Q: The target is small ribosomal subunit protein bS6: MPLYESTFILRQDIPVHDIHKITDHFVQIVLKEGGSLVKKEYWGLRTLSYEIRKNKKGHYMLLGLSCDAPAVKNLERQYKIDENVINFMTVKVDSLTDVPSPMMQTPSDLGALGNNYTE

The starting nanobody is: QVQLQESGGGLVQPGGSLRLSCAASGFTFSRYVMYWVRQAPEKGLEWVSVILYDGSDKYYADSVKGRFTVSRDNAKNTLYLQMNSLKPEDAAQYYCAKVSQRSGPEPFDVRGQGTQVTVSS

The two are predicted to dock like this:
């Protein structure tokens, strides 16, 4: 089963509770297509390299996935039609680590003190 | 060195309840998304439930939603599955698993012998 890192970015004005609900929807899509969730990381609200749909910041979410290419294509189709998703990128990888990504160590605009990802 | 040891299976009547346990060792349990999977005779592995890191995020297969509850105790390195309103279709060998972190033919890293759940007859 191939592995992917799928990163998506939500509009900056989304409340944290709704970020989790939106993310759960995308996770369910992958699970129903026969894929598996390996890793899920919320990287926080971060400044974008350029403005997208009047957003200067966005909520970054990483999904580490074990699934086939058709499941990725379906997931990215679902990203495209969701008005809350302002950008995304999925990259095929050889492995997924058990250590938190470097972005979990980088301060976000919600503040590093607000991140509750513990080892 | 990853070790997963399932327990708590048994024979129950339809509508009955069981609580499965999975003792984990040889890895940092709290860093991993954990699965319950099951295998009925002449069938492949079917995922049942998923629980993330601190246990606050949970997902269920449609066939068990509302009847099964997954939980974890990271201080005890233990994964649980509470199974209520059991049906004959739930009869299977149940395994706990983490997902393989390397590309390969099988997504689930099944290490234990599993625990048998048998529903009536």
């Amino acid at each position: 089963m191939p592995l992917y890192e799928s990163t998506f970015i939500l509009r900056q004005d989304i409340p944290v509770h709704d970020i989790h609900k939106i993310t759960d929807h995308f996770v369910q899509i992958v699970l129903k297509e026969g894929g598996s969730l390996v890793k899920k990381e919320y990287w926080g609200l971060r400044t974008l390299s350029y403005e997208i749909r009047k957003n200067k910041k966005g909520h970054y979410m990483l999904l580490g996935l074990s699934c086939d290419a058709p499941a990725v294509k379906n997931l990215e189709r679902q990203y495209k039609i969701d008005e809350n998703v302002i950008n995304f990128m999925t990259v095929k990888v050889d492995s997924l680590t058990d250590v938190p990504s470097p972005m979990m160590q980088t301060p976000s605009d919600l503040g590093a003190l607000g991140n509750n990802y513990t080892e | 060195q990853v070790q997963l040891q399932e327990s708590g299976g048994g024979l129950v009547q339809p509508g009955g309840s069981l609580r499965l346990s999975c003792a984990a060792s040889g890895f940092t349990f709290s860093r991993y998304v954990m699965y319950w999977v099951r295998q009925a005779p002449e069938k492949g592995l079917e995922w049942v439930s998923v629980i993330l890191y601190d246990g606050s995020d949970k997902y269920y297969a449609d066939s068990v939603k509302g009847r099964f509850t997954v939980s974890r105790d990271n201080a005890k390195n233990t994964l649980y599955l509470q199974m209520n309103s059991l049906k004959p279709e739930d009869a299977a060998q149940y395994y706990c698993a983490k997902v393989s972190q390397r590309s390969g033919p099988e997504p689930f890293d099944v290490r234990g012998q599993g625990t048998q759940v048998t529903v009536s007859s």

How does it sit?

A: Numbering each chain sequentially, without an antibody scheme, binder V33, Y35, L52, Y53 and V99 cover the target's S36–K40 strand. Binder W47, V50 and Y59 meet the target's helix around L31, while CDR3 makes backbone hydrogen bonds to target M1, D94 and L96. These structures, and every swap's effect on binding, are computed rather than measured.

Q: What does the binder swap Y53->F do?

A: Predicted binding is reduced. In CDR2, Y53 hydrogen-bonds to the backbone of target K40 and rests against target Y117. Phenylalanine, lacking the hydroxyl, loses both contacts and only grazes target V38. Contacts also shift elsewhere, with binder Y32 releasing target D98.

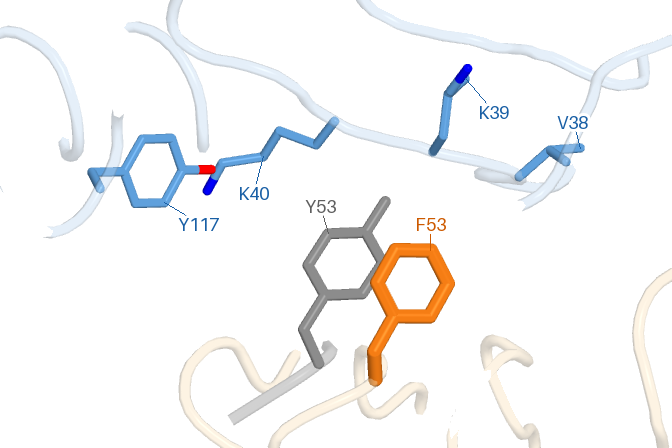
Y53->F near target K40 and Y117, with the old side chain gray, the new orange and target residues blue. In every panel, a dashed line is a polar contact in that particular model; some don't hold up in repeat predictions, and the text doesn't count them.

Q: And Q101->T + P107->K?

A: Predicted binding is essentially unchanged, so neither CDR3 swap is kept. T101 retains the backbone pairing with target L96 but loses glutamine's side-chain bond. K107 leans on target M1 and S36, which proline only brushes, and bonds to the backbone of target G34. Gain and loss may cancel.

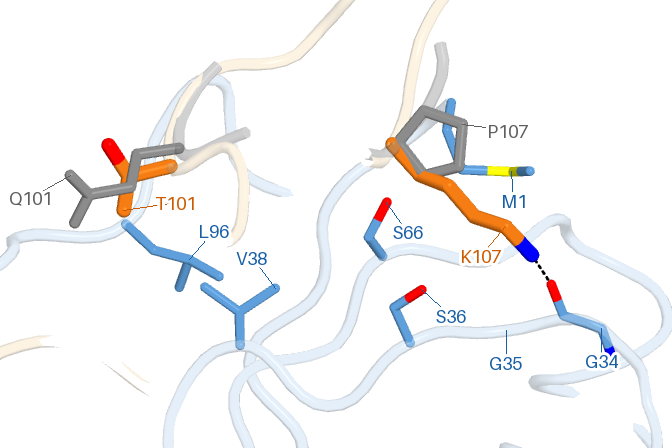
Q101->T + P107->K near target M1, G34, S36 and L96.

Q: What about V33->I?

A: It improves predicted binding and becomes the running best. In CDR1, valine touches only target V38, whereas isoleucine also reaches L37 and K39. The extra carbon probably fills space along the strand.

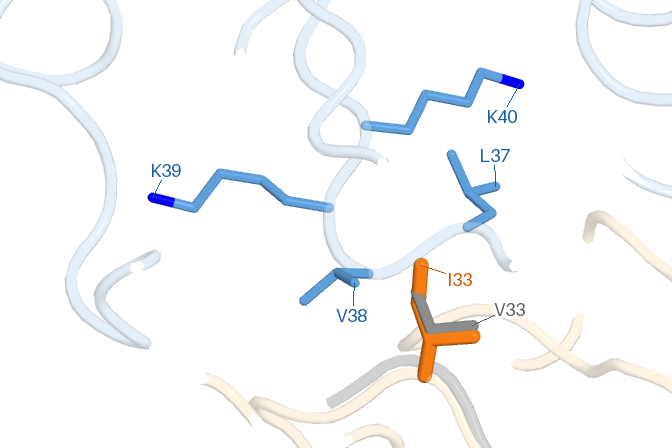
V33->I beside target L37, V38 and K39.

Q: How does Y35->R + Y53->W fare?

A: Predicted binding is greatly reduced. In CDR1, Y35 lies against target S36 and bonds to the backbone of L37; arginine instead bonds to S36. W53 loses the backbone bond to target K40 and finds no stable partner. Either swap could be responsible.

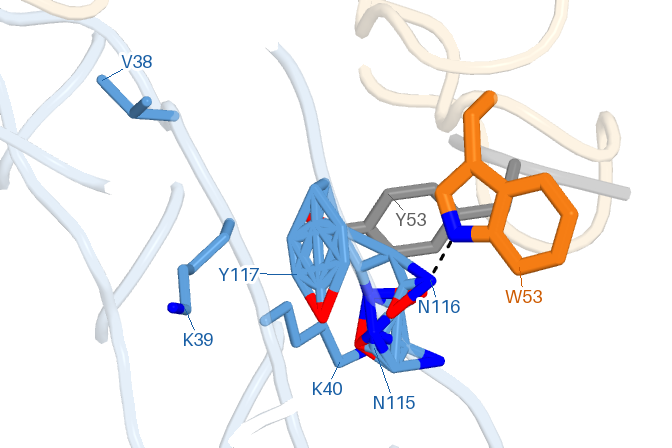
Y53->W near target K40 and Y117.

Q: What happens with V99->L?

A: This mutant has reduced predicted binding. Both side chains sit against target S36 and V38 from CDR3, so the contacts leave the drop unexplained.

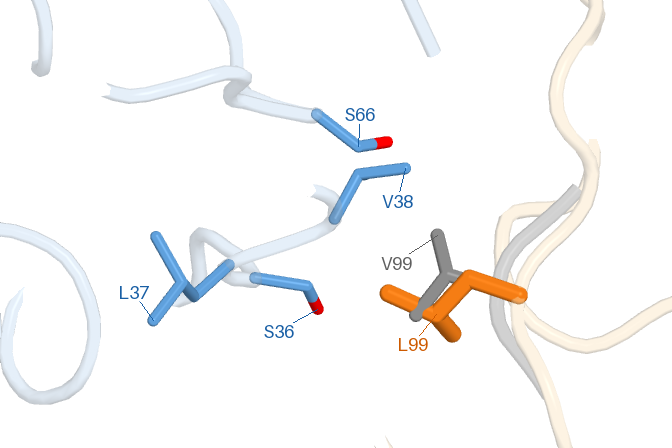
V99->L beside target S36 and V38.

Q: And Q101->Y + P105->K?

A: Predicted binding is improved, and both swaps join I33 in the running best. Y101 keeps the backbone pairing with target L96, bonds to the backbone of V38, and lays its ring against V38, L96, T97 and D98. Binder position 105 only skims target M1 either way. Tyrosine looks the likelier contributor, but this pair cannot establish that.

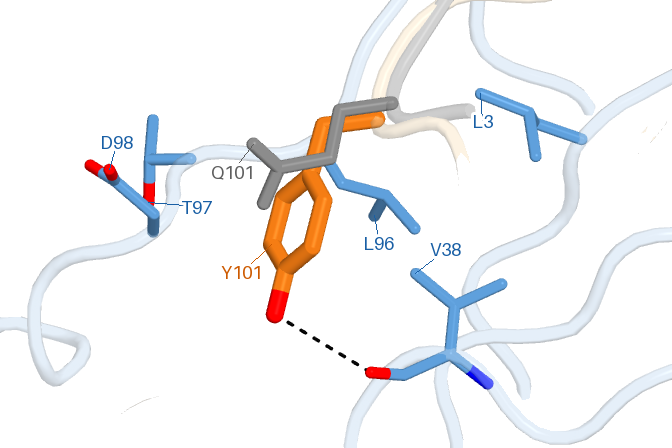
Q101->Y among target V38, L96, T97 and D98.

Q: What comes of D57->W + V99->I?

A: Predicted binding is sharply reduced. In CDR2, D57 forms a salt bridge with target K40, though close to the negative D24. Tryptophan trades that for a bond to target H20 and broad packing from H20 to K40 and Y117. I99 adds target S36 to its V38 contact. The lost charge pairing or awkward bulk may outweigh these additions.

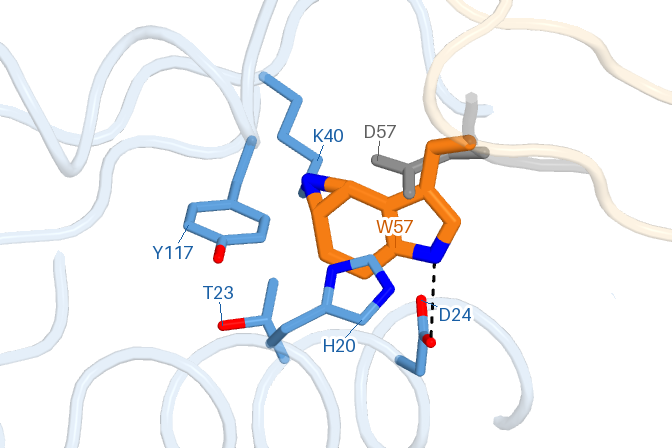
D57->W near target H20, D24 and K40.

Q: How about S103->E?

A: The swap reduces predicted binding. In CDR3, serine bonds to the backbone of target D94 through both its backbone and its hydroxyl. Glutamate still touches target L3 but loses those bonds and brings negative charge near D94, which probably repels it.

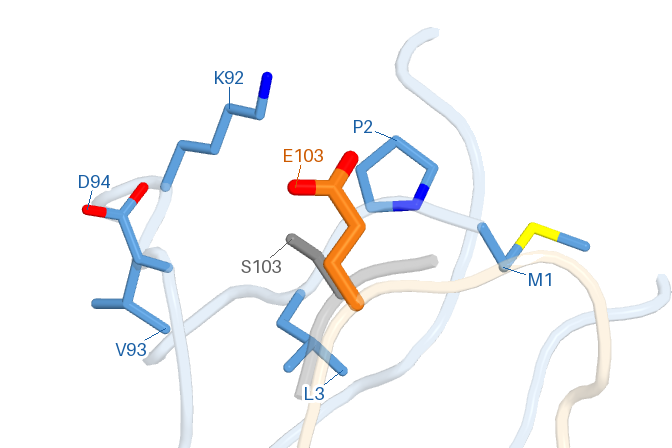
S103->E beside target L3 and D94.

Q: What does Y35->F + Y101->L give?

A: Predicted binding is greatly reduced, and the nanobody cannot be placed reliably. The swaps remove the hydroxyls that bond to the target backbone at L37 and V38, a plausible cause, though their shares are unknown.

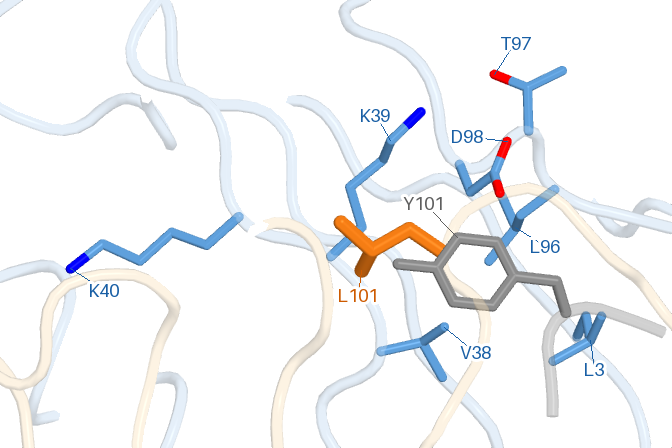
Y101->L laid onto the earlier design's pose, near target V38 and L96.

Q: And Y35->L alone?

A: Predicted binding is strongly reduced, with no trustworthy placement. Leucine is hydrophobic but cannot reproduce tyrosine's bond to the backbone of target L37, and its shape may fit less well against S36. This suggests binder Y35 is an anchor.

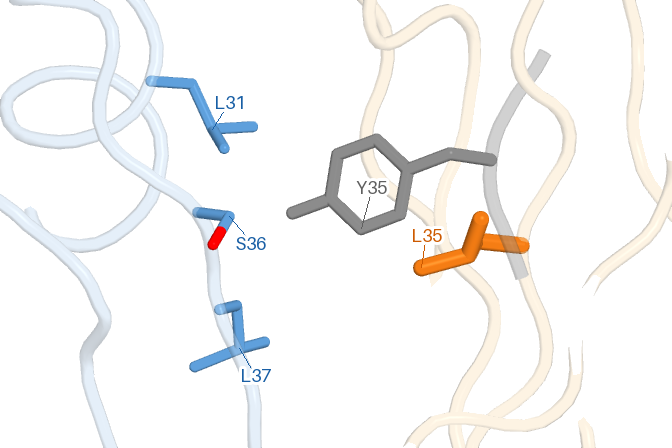
Y35->L near target L31, S36 and L37.

Q: What about Y53->I?

A: This greatly reduces predicted binding. Isoleucine holds no lasting contact, giving up both the target's K40 backbone and Y117. Since phenylalanine also falls short, the site seems to favor tyrosine's reach and hydroxyl together.

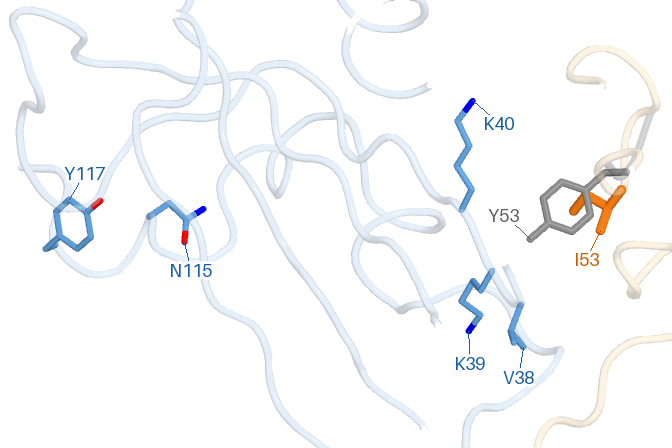
Y53->I near target K40 and Y117.

Q: How does I33->V + Y101->Q do?

A: Restoring these starting residues reduces predicted binding. V33 loses target L37 and K39. Q101 bonds to target L96 but lacks the ring's packing and the bond to V38. Both losses may matter.

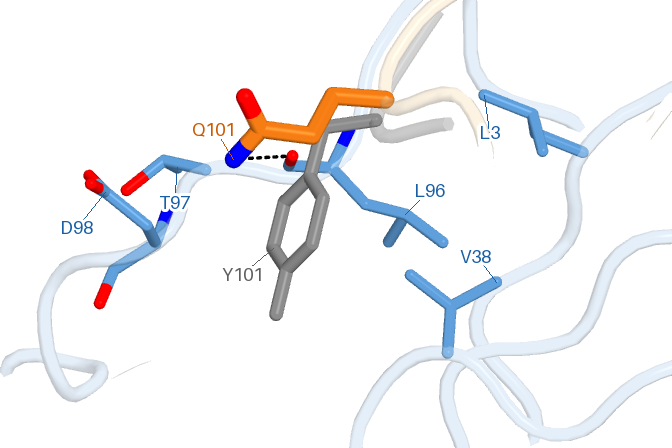
Y101->Q beside target V38, L96 and D98.

Q: And R31->V + Y59->K?

A: Predicted binding is heavily reduced, leaving no dependable pose. R31 in CDR1 only skirts the target around D98, while Y59 in CDR2 bonds to target D24 and covers V27, Q28 and L31. Lysine may be a poor substitute on that partly hydrophobic helix face, although its effect is not isolated.

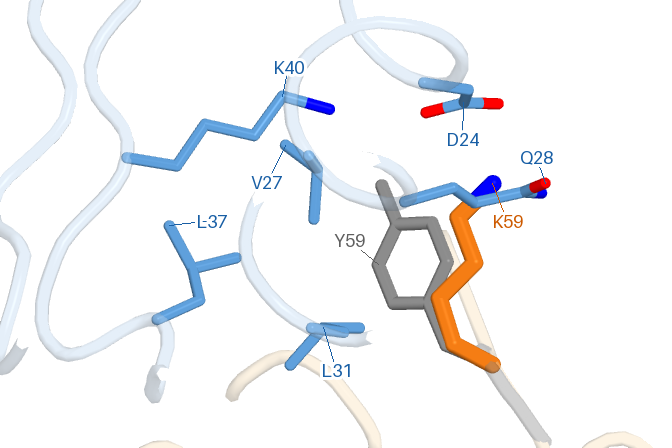
Y59->K laid onto the earlier design's pose, near target D24, V27 and L31.

Q: What happens with S30->F + Y59->N?

A: The mutant shows a large reduction in predicted binding, and its placement is uncertain. S30 in CDR1 hardly reaches target Y117 and E119. Asparagine at 59 can hydrogen-bond but is probably too short to cover the helix; the bulky F30 could also contribute.

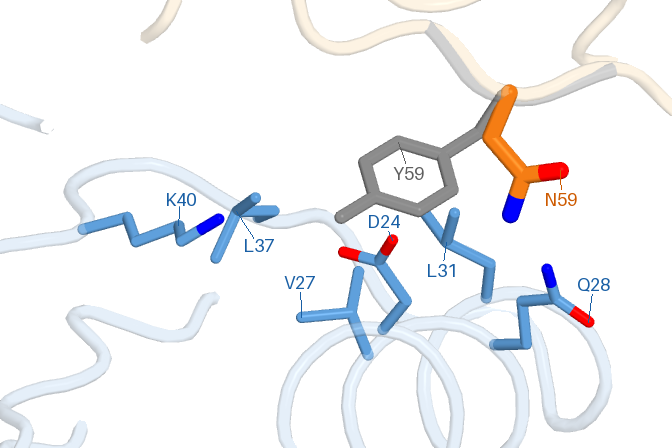
Y59->N laid onto the earlier design's pose, near target D24, Q28 and L31.

Q: What does Y101->T do?

A: Predicted binding is reduced. Threonine preserves the backbone pairing with target L96 but loses the bond to V38 and the packing across V38 and L96–D98. This single swap supports a role for tyrosine in bridging the target's strand and loop.

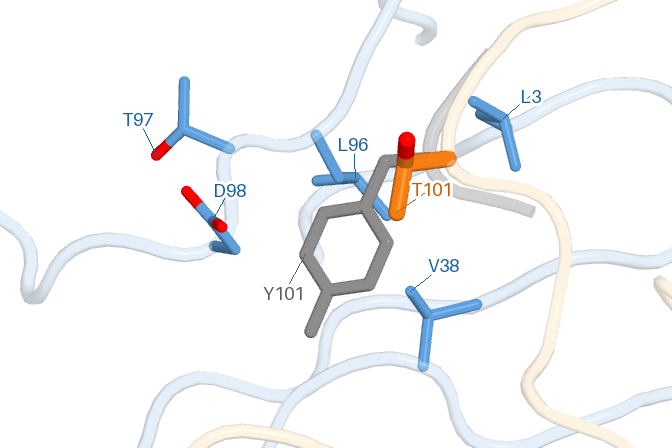
Y101->T among target V38, L96, T97 and D98.

Q: How about Y59->A + V99->I?

A: Predicted binding is greatly reduced, and no reliable arrangement emerges. Alanine removes the ring covering the target helix and the bond to its D24, while isoleucine adds bulk beside target V38. The two effects cannot be separated.

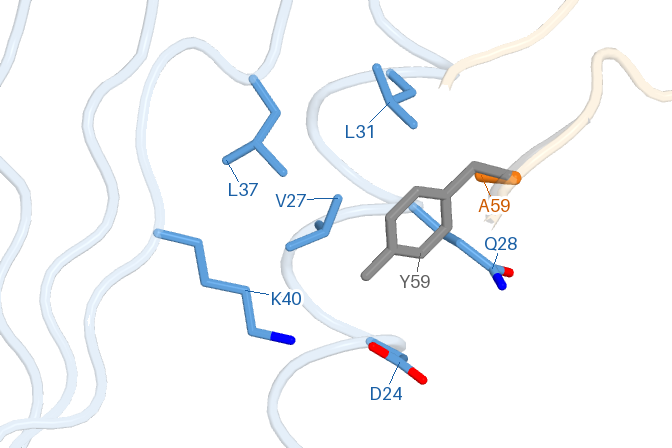
Y59->A laid onto the earlier design's pose, near target D24, V27 and L31.

Q: And L52->D + D57->S?

A: The pair improves predicted binding and enters the running best. In CDR2, L52 rests on target L37 and K40, whereas D52 forms a salt bridge with K40. S57 gives up aspartate's bridge but hydrogen-bonds to target D24 and K40. Together they appear to keep that lysine paired while relieving repulsion from D24, though neither swap is seen alone.

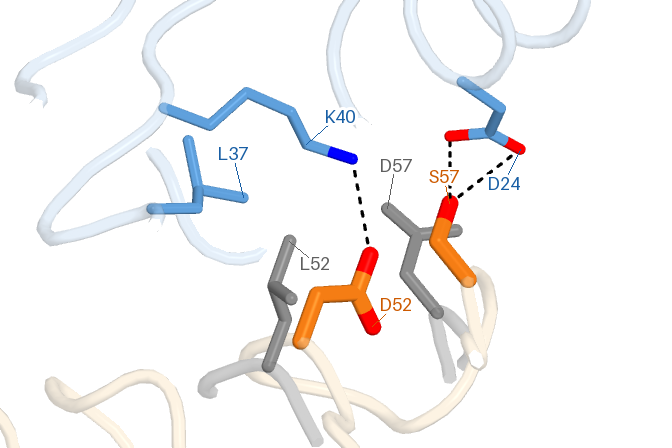
L52->D + D57->S beside target D24, L37 and K40.

Q: Which design is best overall?

A: It carries V33->I + L52->D + D57->S + Q101->Y + P105->K, with a confidently modelled interface and greatly improved predicted binding over the start: QVQLQESGGGLVQPGGSLRLSCAASGFTFSRYIMYWVRQAPEKGLEWVSVIDYDGSSKYYADSVKGRFTVSRDNAKNTLYLQMNSLKPEDAAQYYCAKVSYRSGKEPFDVRGQGTQVTVSS

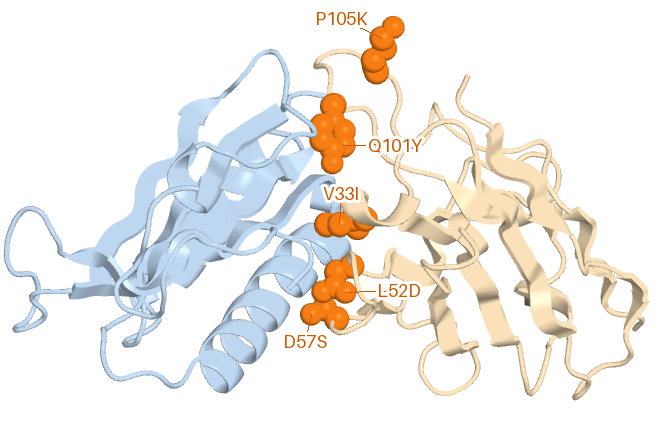
The final complex, with the target pale blue, the binder pale orange and side chains that differ from the start as orange spheres.

Q: What does this target want from a binder?

A: The predictions favor tyrosines at binder positions 35, 53 and 101, each combining ring packing with a hydrogen bond to the backbone of the target's L37–K40 stretch. Binder Y59 appears to suit the helix, though that evidence comes only from paired swaps. Along the strand, hydrophobic fit is specific: isoleucine is preferred to valine at 33, but valine to leucine at 99. Aspartate at 52 with serine at 57 suits the target's neighboring K40 and D24, and serine at 103 suits the backbone of target D94.

They argue against replacing those tyrosines, placing negative charge beside target D94 or probably D24, and assuming that a bulkier side chain helps simply because it touches more of the target.